# Fitting a minibinder to a helix-turn-helix protein

A tryptophan juts from one of the target's helices, offering a broad aromatic face to anything that lies alongside it. The target is a helix-turn-helix domain-containing protein from Enterobacterales, and its partner here was a 91-residue helical minibinder.

Target sequence: MNTIVCRAMVFTWWIIVVMENLNKTVAFIIKKYRHEASFSQEELSDLANIHRTYLSQIERGLKCPTLHVLNDLSKALRIPLSVIIREMELYELQNK

Starting binder: SMSNDEILRELTKQAKEAVEEAQKRGDESAKAAFRVFVMLGQDLLEMNEELFEMFEEAFEEITELMMDKDYKKAFKVMLESFDEFLEELDS

In the starting model, binder helix 3 lay against that tryptophan, W14. Helix 2 ran across target V18, M19, L22 and L67, while helix 1 reached from target H68 to E89. Each mutant was made from the parent sequence, meaning the best design so far, and compared with it. All structures and effects described here are computed predictions, and real binding may differ.

## R to M at position 25

R25, in binder helix 1, rested against target R86 and formed a salt bridge with target E89. Methionine here was predicted to destabilize the complex. It only grazed R86 and had no charge to offer E89, which now sat near the binder's like-charged E28. Losing the ion pair probably accounted for the setback.

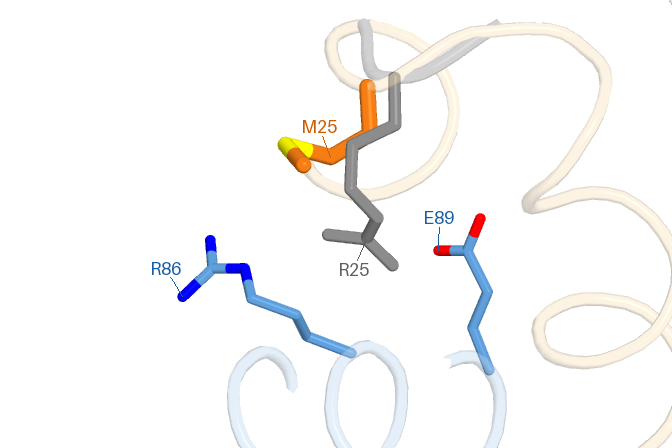
R to M at position 25 beside target R86 and E89, with the old side chain gray, the new one orange and target residues blue. Only one of the repeated predictions is pictured each time, with dashes for its possible hydrogen bonds; the text goes by what most predictions agree on, which may be fewer bonds.

## M to R at position 67

The binder's M67, in helix 3, leaned on target W14. With arginine in its place, the predicted effect was neutral. R67 found no lasting partner, while binder Q42 met target I15 and binder E56 met target R7, perhaps offsetting the loss. The parent sequence kept its methionine.

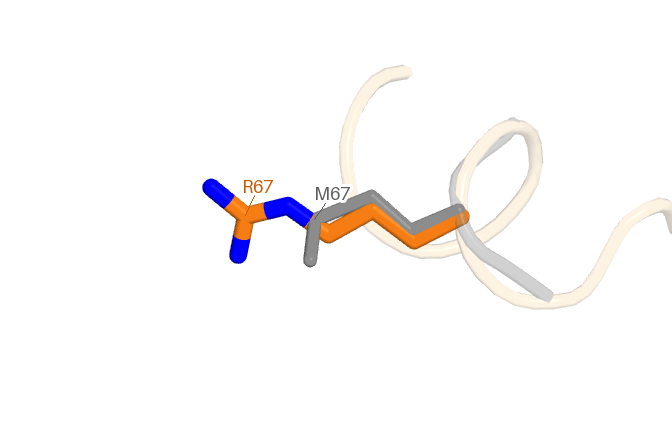
M to R at position 67, with the old binder laid onto the new pose and no target residue near enough to draw.

## A to Y at position 15

Binder A15, in helix 1, just brushed target L67. The predicted effect of tyrosine was strongly negative. The ring did reach target L67 and L81, but binder E10 lost its salt bridge to target K75. Such a large side chain may have made room for itself by shifting the helix.

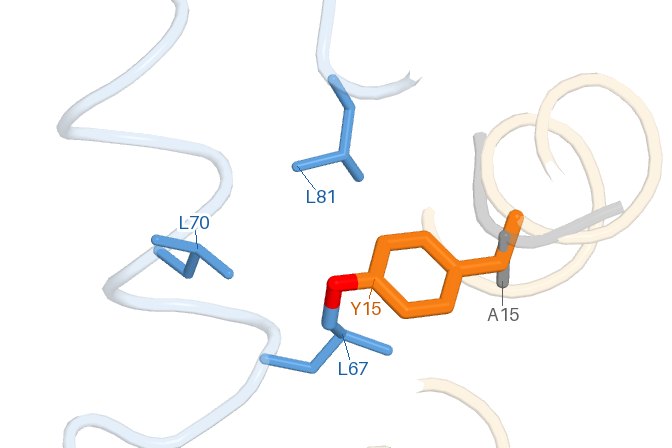
A to Y at position 15, with target L67, L70 and L81.

## Q to N at position 14, F to Y at 34, M to N at 39, Q to T at 42

In binder helix 2, F34 touched target W14 and V18, M39 lay against target M19, L22 and L67, and Q42 had no regular partner. Q14, in helix 1, skimmed target N71 and L81. Together, the replacements were predicted to destabilize the complex severely, and no reliable bound arrangement emerged. Placing polar asparagine in M39's hydrophobic surroundings was a plausible cause, though it was never tested alone.

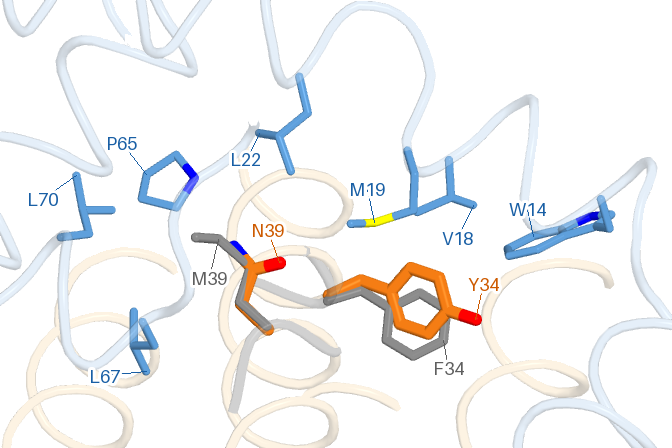
M to N at position 39 and F to Y at 34, laid onto the earlier pose with target W14, V18, M19, L22 and L67.

## K to Q at position 31, F to Y at 34, F to L at 55, T to I at 63

Binder K31, in helix 2, sat near the like-charged target K96, and F34 covered target W14 and V18. In helix 3, T63 also touched W14, while F55 made no consistent contact. This mutant had a negative predicted effect. I63 kept its place on W14, but Y34 only grazed target W14 and I15, and binder M39 traded target L22 for P65 and L70. Tyrosine's hydroxyl may have suited this nonpolar patch poorly, although both Y34 mutants carried other replacements.

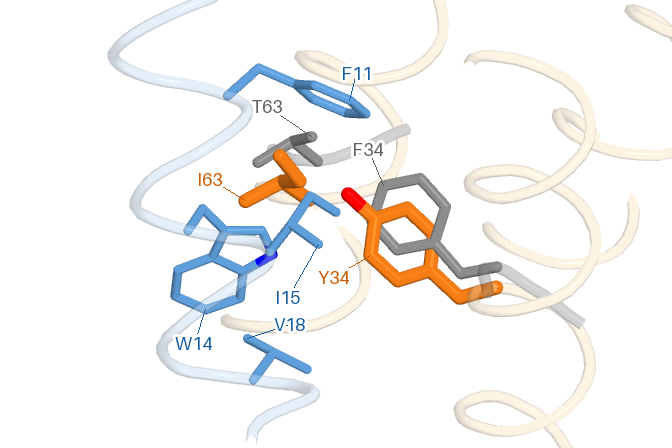
F to Y at position 34 and T to I at 63, with target F11, W14, I15 and V18.

## D to Q at position 43

D43, in binder helix 2, hydrogen-bonded to the backbone of target L67 and H68 and pressed against L67. Glutamine was predicted to stabilize the complex, and this mutant became the parent sequence. Q43 kept both backbone bonds without the packing, and binder E21 gained contact with target S82. The longer, neutral side chain may have reached the backbone more comfortably, but the contacts offered no clear explanation.

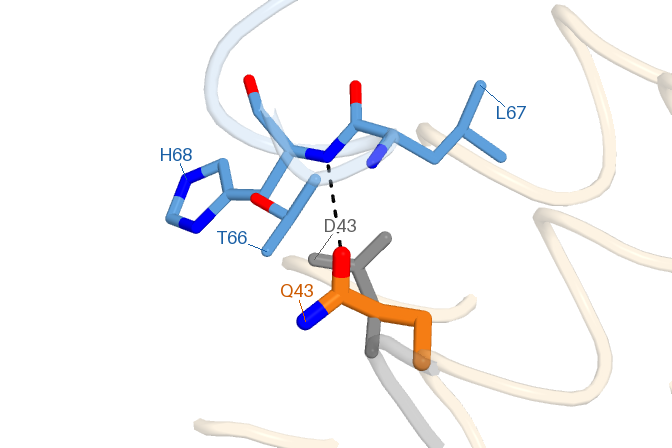
D to Q at position 43, with target T66, L67 and H68.

## A to Q at position 18, L to P at 40, F to A at 59, M to F at 67

These binder residues spanned three helices: A18 touched target S82 and I85, L40 target L67, F59 target F11, and M67 target W14. The predicted effect was sharply negative, leaving no trustworthy model of the complex. Proline lacks the backbone hydrogen a helix needs and may have disrupted helix 2, but the other replacements could also have contributed.

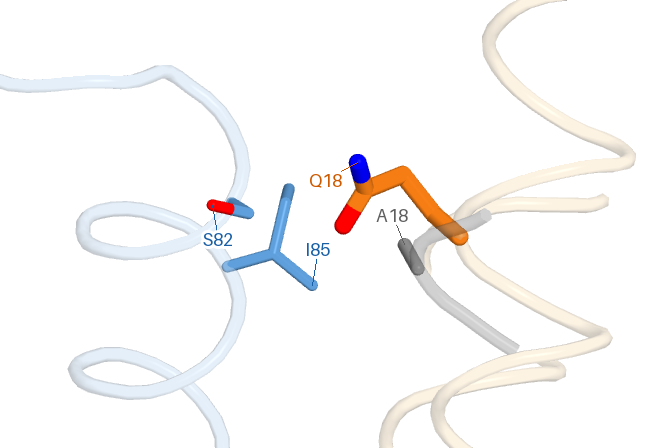
A to Q at position 18, with target S82 and I85.

## V to I at position 38

Binder V38, midway along helix 2, sat against target M19. Isoleucine left predicted stability essentially unchanged and was not kept. It reached target V18 as well as M19, suggesting there was room for an extra carbon but little to gain from it.

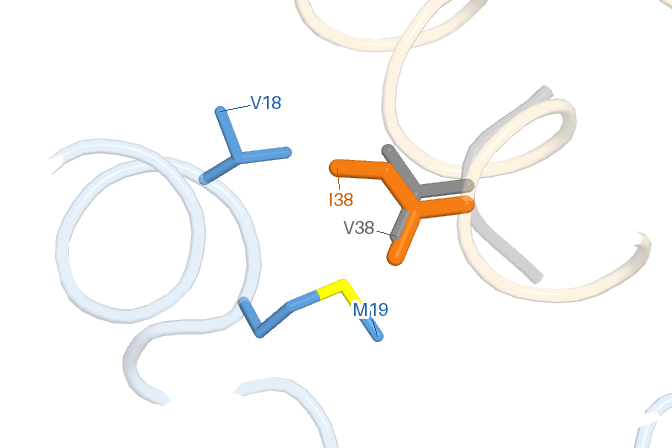
V to I at position 38, with target V18 and M19.

## E to Y at position 60

In this parent sequence, E60 of binder helix 3 made only glancing contact with target R7. Tyrosine was predicted neither to stabilize nor to destabilize the complex, so glutamate stayed. Y60 lay against target R7 and F11, and binder K31 and T63 gained contacts while E21 lost one. Extra packing at this edge apparently mattered little.

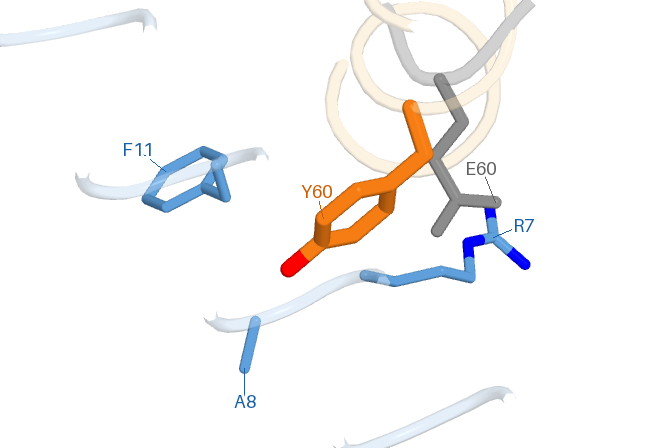
E to Y at position 60, with target R7, A8 and F11.

## V to M at position 36

V36, in binder helix 2, nestled against target I85. Replacing it with methionine had a negative predicted effect. M36 reached target L67 and L81 as well as I85, but binder M67 came away from target W14. The longer side chain may have acted as a wedge where compact valine already fitted.

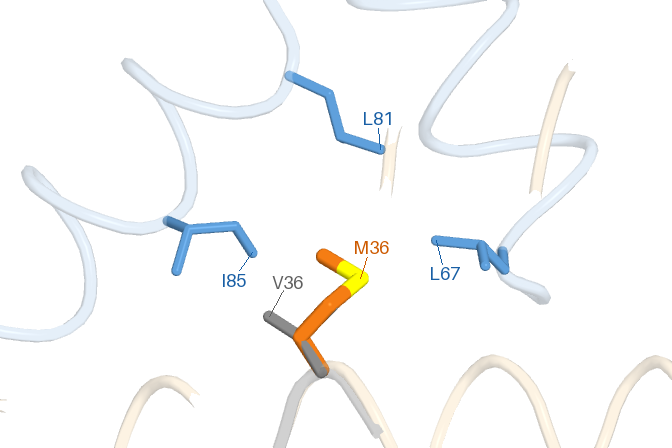
V to M at position 36, with target L67, L81 and I85.

## D to P at position 5, K to L at 31, R to Y at 35, Q to D at 43

Binder D5, near the start of helix 1, had no regular target partner. In helix 2, K31 skimmed target V17 and V18, and Q43 bonded to the backbone of target L67 and H68. R35 touched target V18 and L22, bonded to the backbone of V18 and E20, and formed a salt bridge with target E92. The combination was predicted to stabilize the complex and became the new parent sequence.

L31 now settled on V18. Y35 lay across target V18, L22, M88 and E92, hydrogen-bonding to the last. The restored D43 kept the backbone bonds and added a bond to target T66, while P5 stayed clear of the target. Binder M39 gained a backbone bond to target L67, although helix 1 lost contacts with target N71 and K75. Better hydrophobic coverage around V18 was a likely reason for the gain, but no replacement could be credited individually.

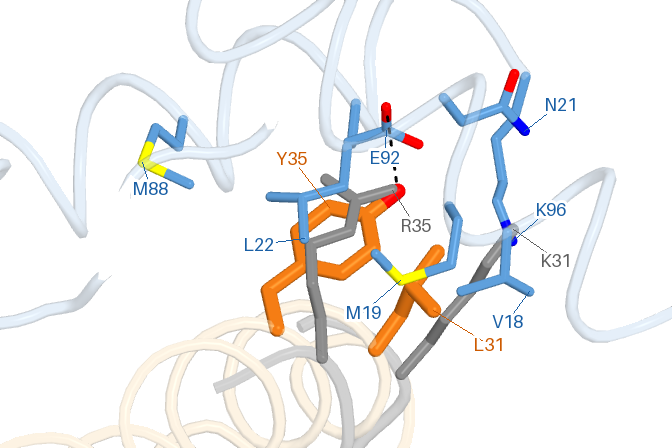
R to Y at position 35 and K to L at 31, with target V18, L22, M88, E92 and K96.

## Y to K at position 35, V to A at 38, F to L at 59, M to I at 78

Binder Y35 spanned target V18, L22, M88 and E92, V38 touched target M19, and F59 met target I4 and I15. M78, in helix 4, lay outside the interface. The predicted effect was negative. K35 formed a salt bridge with E92 but gave up L22 and M88, L59 lost I4, and A38 still touched M19. Reduced hydrophobic packing probably outweighed the new ion pair and helix 1's recovered contacts.

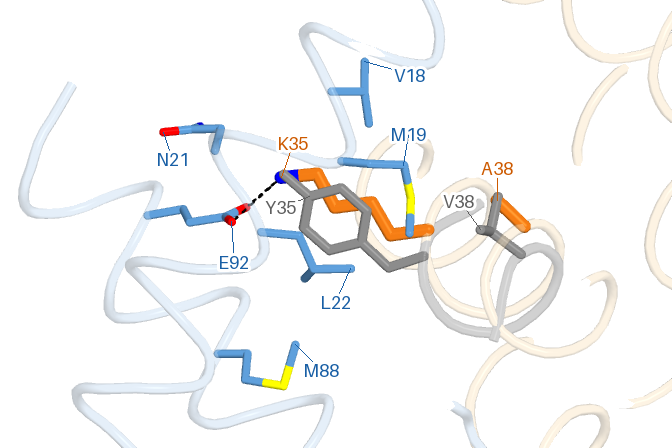
Y to K at position 35 and V to A at 38, with target V18, M19, L22, M88 and E92.

## T to A at position 63

T63, in binder helix 3, rested on target W14. Trimming it to alanine made no appreciable difference to the prediction, and threonine was retained. A63 touched target F11 instead, and binder E64 and D68 formed salt bridges with target R7. Helix 3 seemed able to settle in several comparable ways.

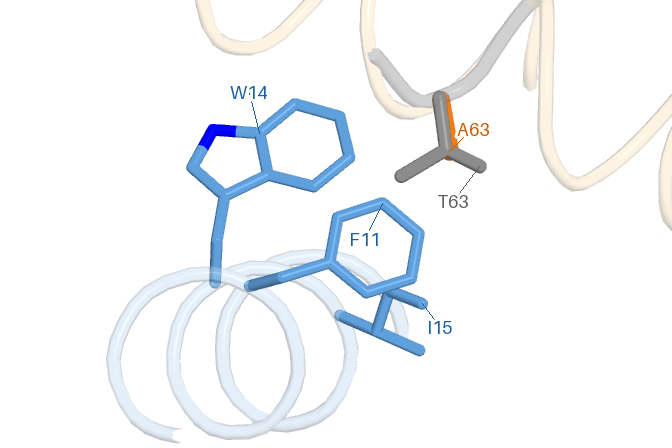
T to A at position 63, with target F11, W14 and I15.

## I to Y at position 7, L to Q at 40, E to L at 56, E to S at 60

Binder I7, in helix 1, touched target H68, and L40, in helix 2, touched target L67. E56 and E60 in helix 3 had no lasting partners. These replacements were predicted to destabilize the complex greatly. Y7 and Q40 kept the same neighbors, though binder F34 lost target I15 and Q42 lost target C64. Those modest changes did not explain so large a drop. One possibility was the cost of burying polar glutamine against leucine.

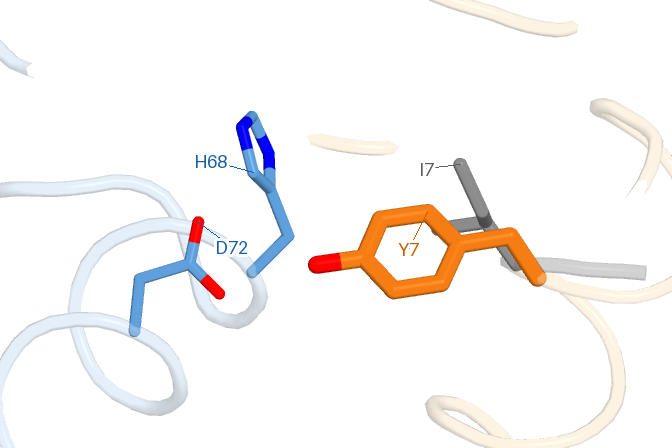
I to Y at position 7, with target H68 and D72.

## K to E at position 13, E to K at 28, Y to Q at 35, F to Y at 52

Of these binder residues, only Y35 was firmly engaged, with target V18, L22, M88 and E92. E28 in helix 2 brushed target L93, F52 in helix 3 brushed target I4, and K13 in helix 1 had no consistent contact. The predicted effect was roughly neutral, and the parent sequence stood. Q35 retained L22 and the hydrogen bond to E92, while binder E64 paired with target R7. An aromatic ring at 35 therefore seemed dispensable, at least alongside these other replacements.

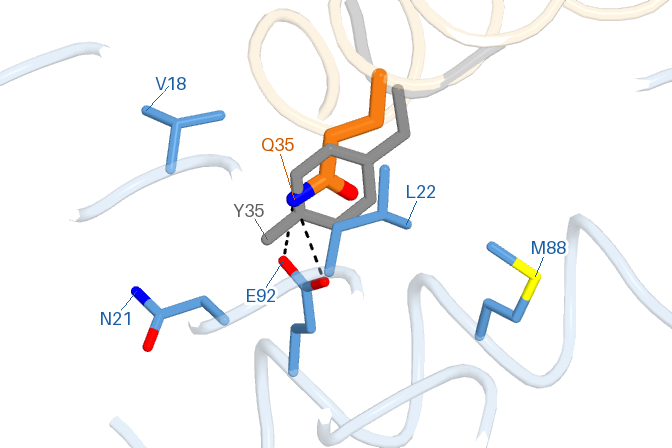
Y to Q at position 35, with target V18, N21, L22, M88 and E92.

## A to E at position 15, E to K at 56, F to W at 59, M to W at 66

Binder A15 grazed target L67. In helix 3, F59 touched target I4 and I15, M66 touched target W14, and E56 was unengaged. The outcome was a large negative predicted effect. E15 lay loosely beside target L67 and I85, W59 lost I4, and W66 stayed on W14. A charge in those nonpolar surroundings may have been costly. Together with the earlier tyrosine, this suggested that position 15 had little room, though the bulky tryptophans could have shared the blame.

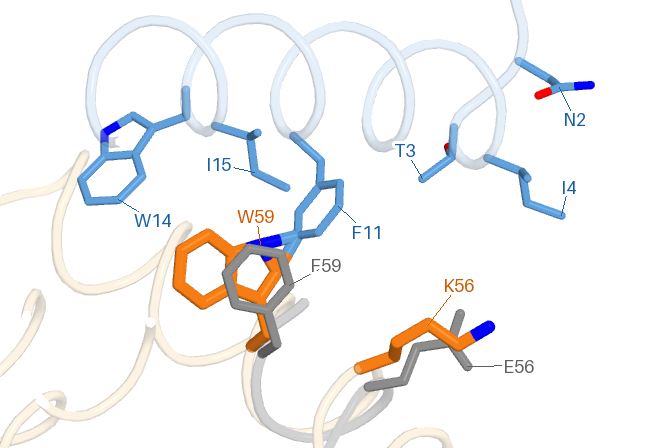
F to W at position 59 and E to K at 56, with target I4, F11, W14 and I15.

## The resulting binder

The best design carried D to P at position 5, K to L at position 31 and R to Y at position 35. Position 43 had passed through glutamine and returned to aspartate. Relative to the starting binder, the predicted effect was strongly positive.

Final binder: SMSNPEILRELTKQAKEAVEEAQKRGDESALAAFYVFVMLGQDLLEMNEELFEMFEEAFEEITELMMDKDYKKAFKVMLESFDEFLEELDS

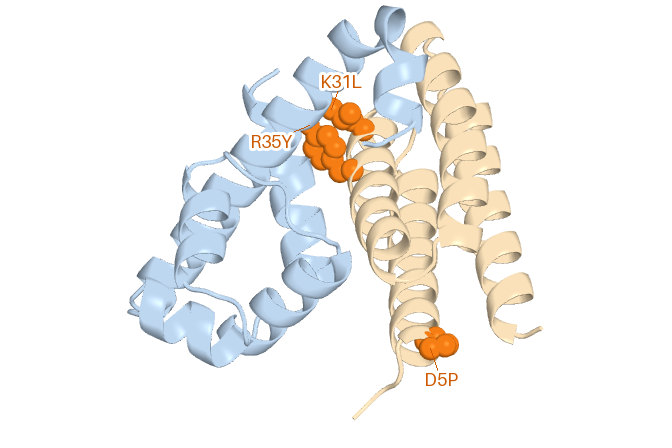
The whole final complex, with the target pale blue, the binder pale orange and side chains that differ from the start as orange spheres.

## What this target wants from a binder

The predictions favored an interface carried by binder helix 2. Hydrophobic residues at 31, 34 and 38 covered target W14, I15, V18 and M19, while M39 and L40 gathered around target L67. Position 35 did well with tyrosine or glutamine, both of which touched target L22 and hydrogen-bonded to E92. At 43, either aspartate or glutamine could bond to the backbone of target L67 and H68, with glutamine ahead in the only direct comparison.

On the flanks, the models favored arginine at binder position 25, paired with target E89. Helix 3 covered target I4, F11, W14 and I15, and tolerated single replacements at 60, 63 and 67.

The predictions argued against enlarging binder A15 or V36, even when that added contacts. Less certainly, because the replacements came in groups, they disfavored tyrosine at 34, polar residues at 39 or 40, and proline within helix 2.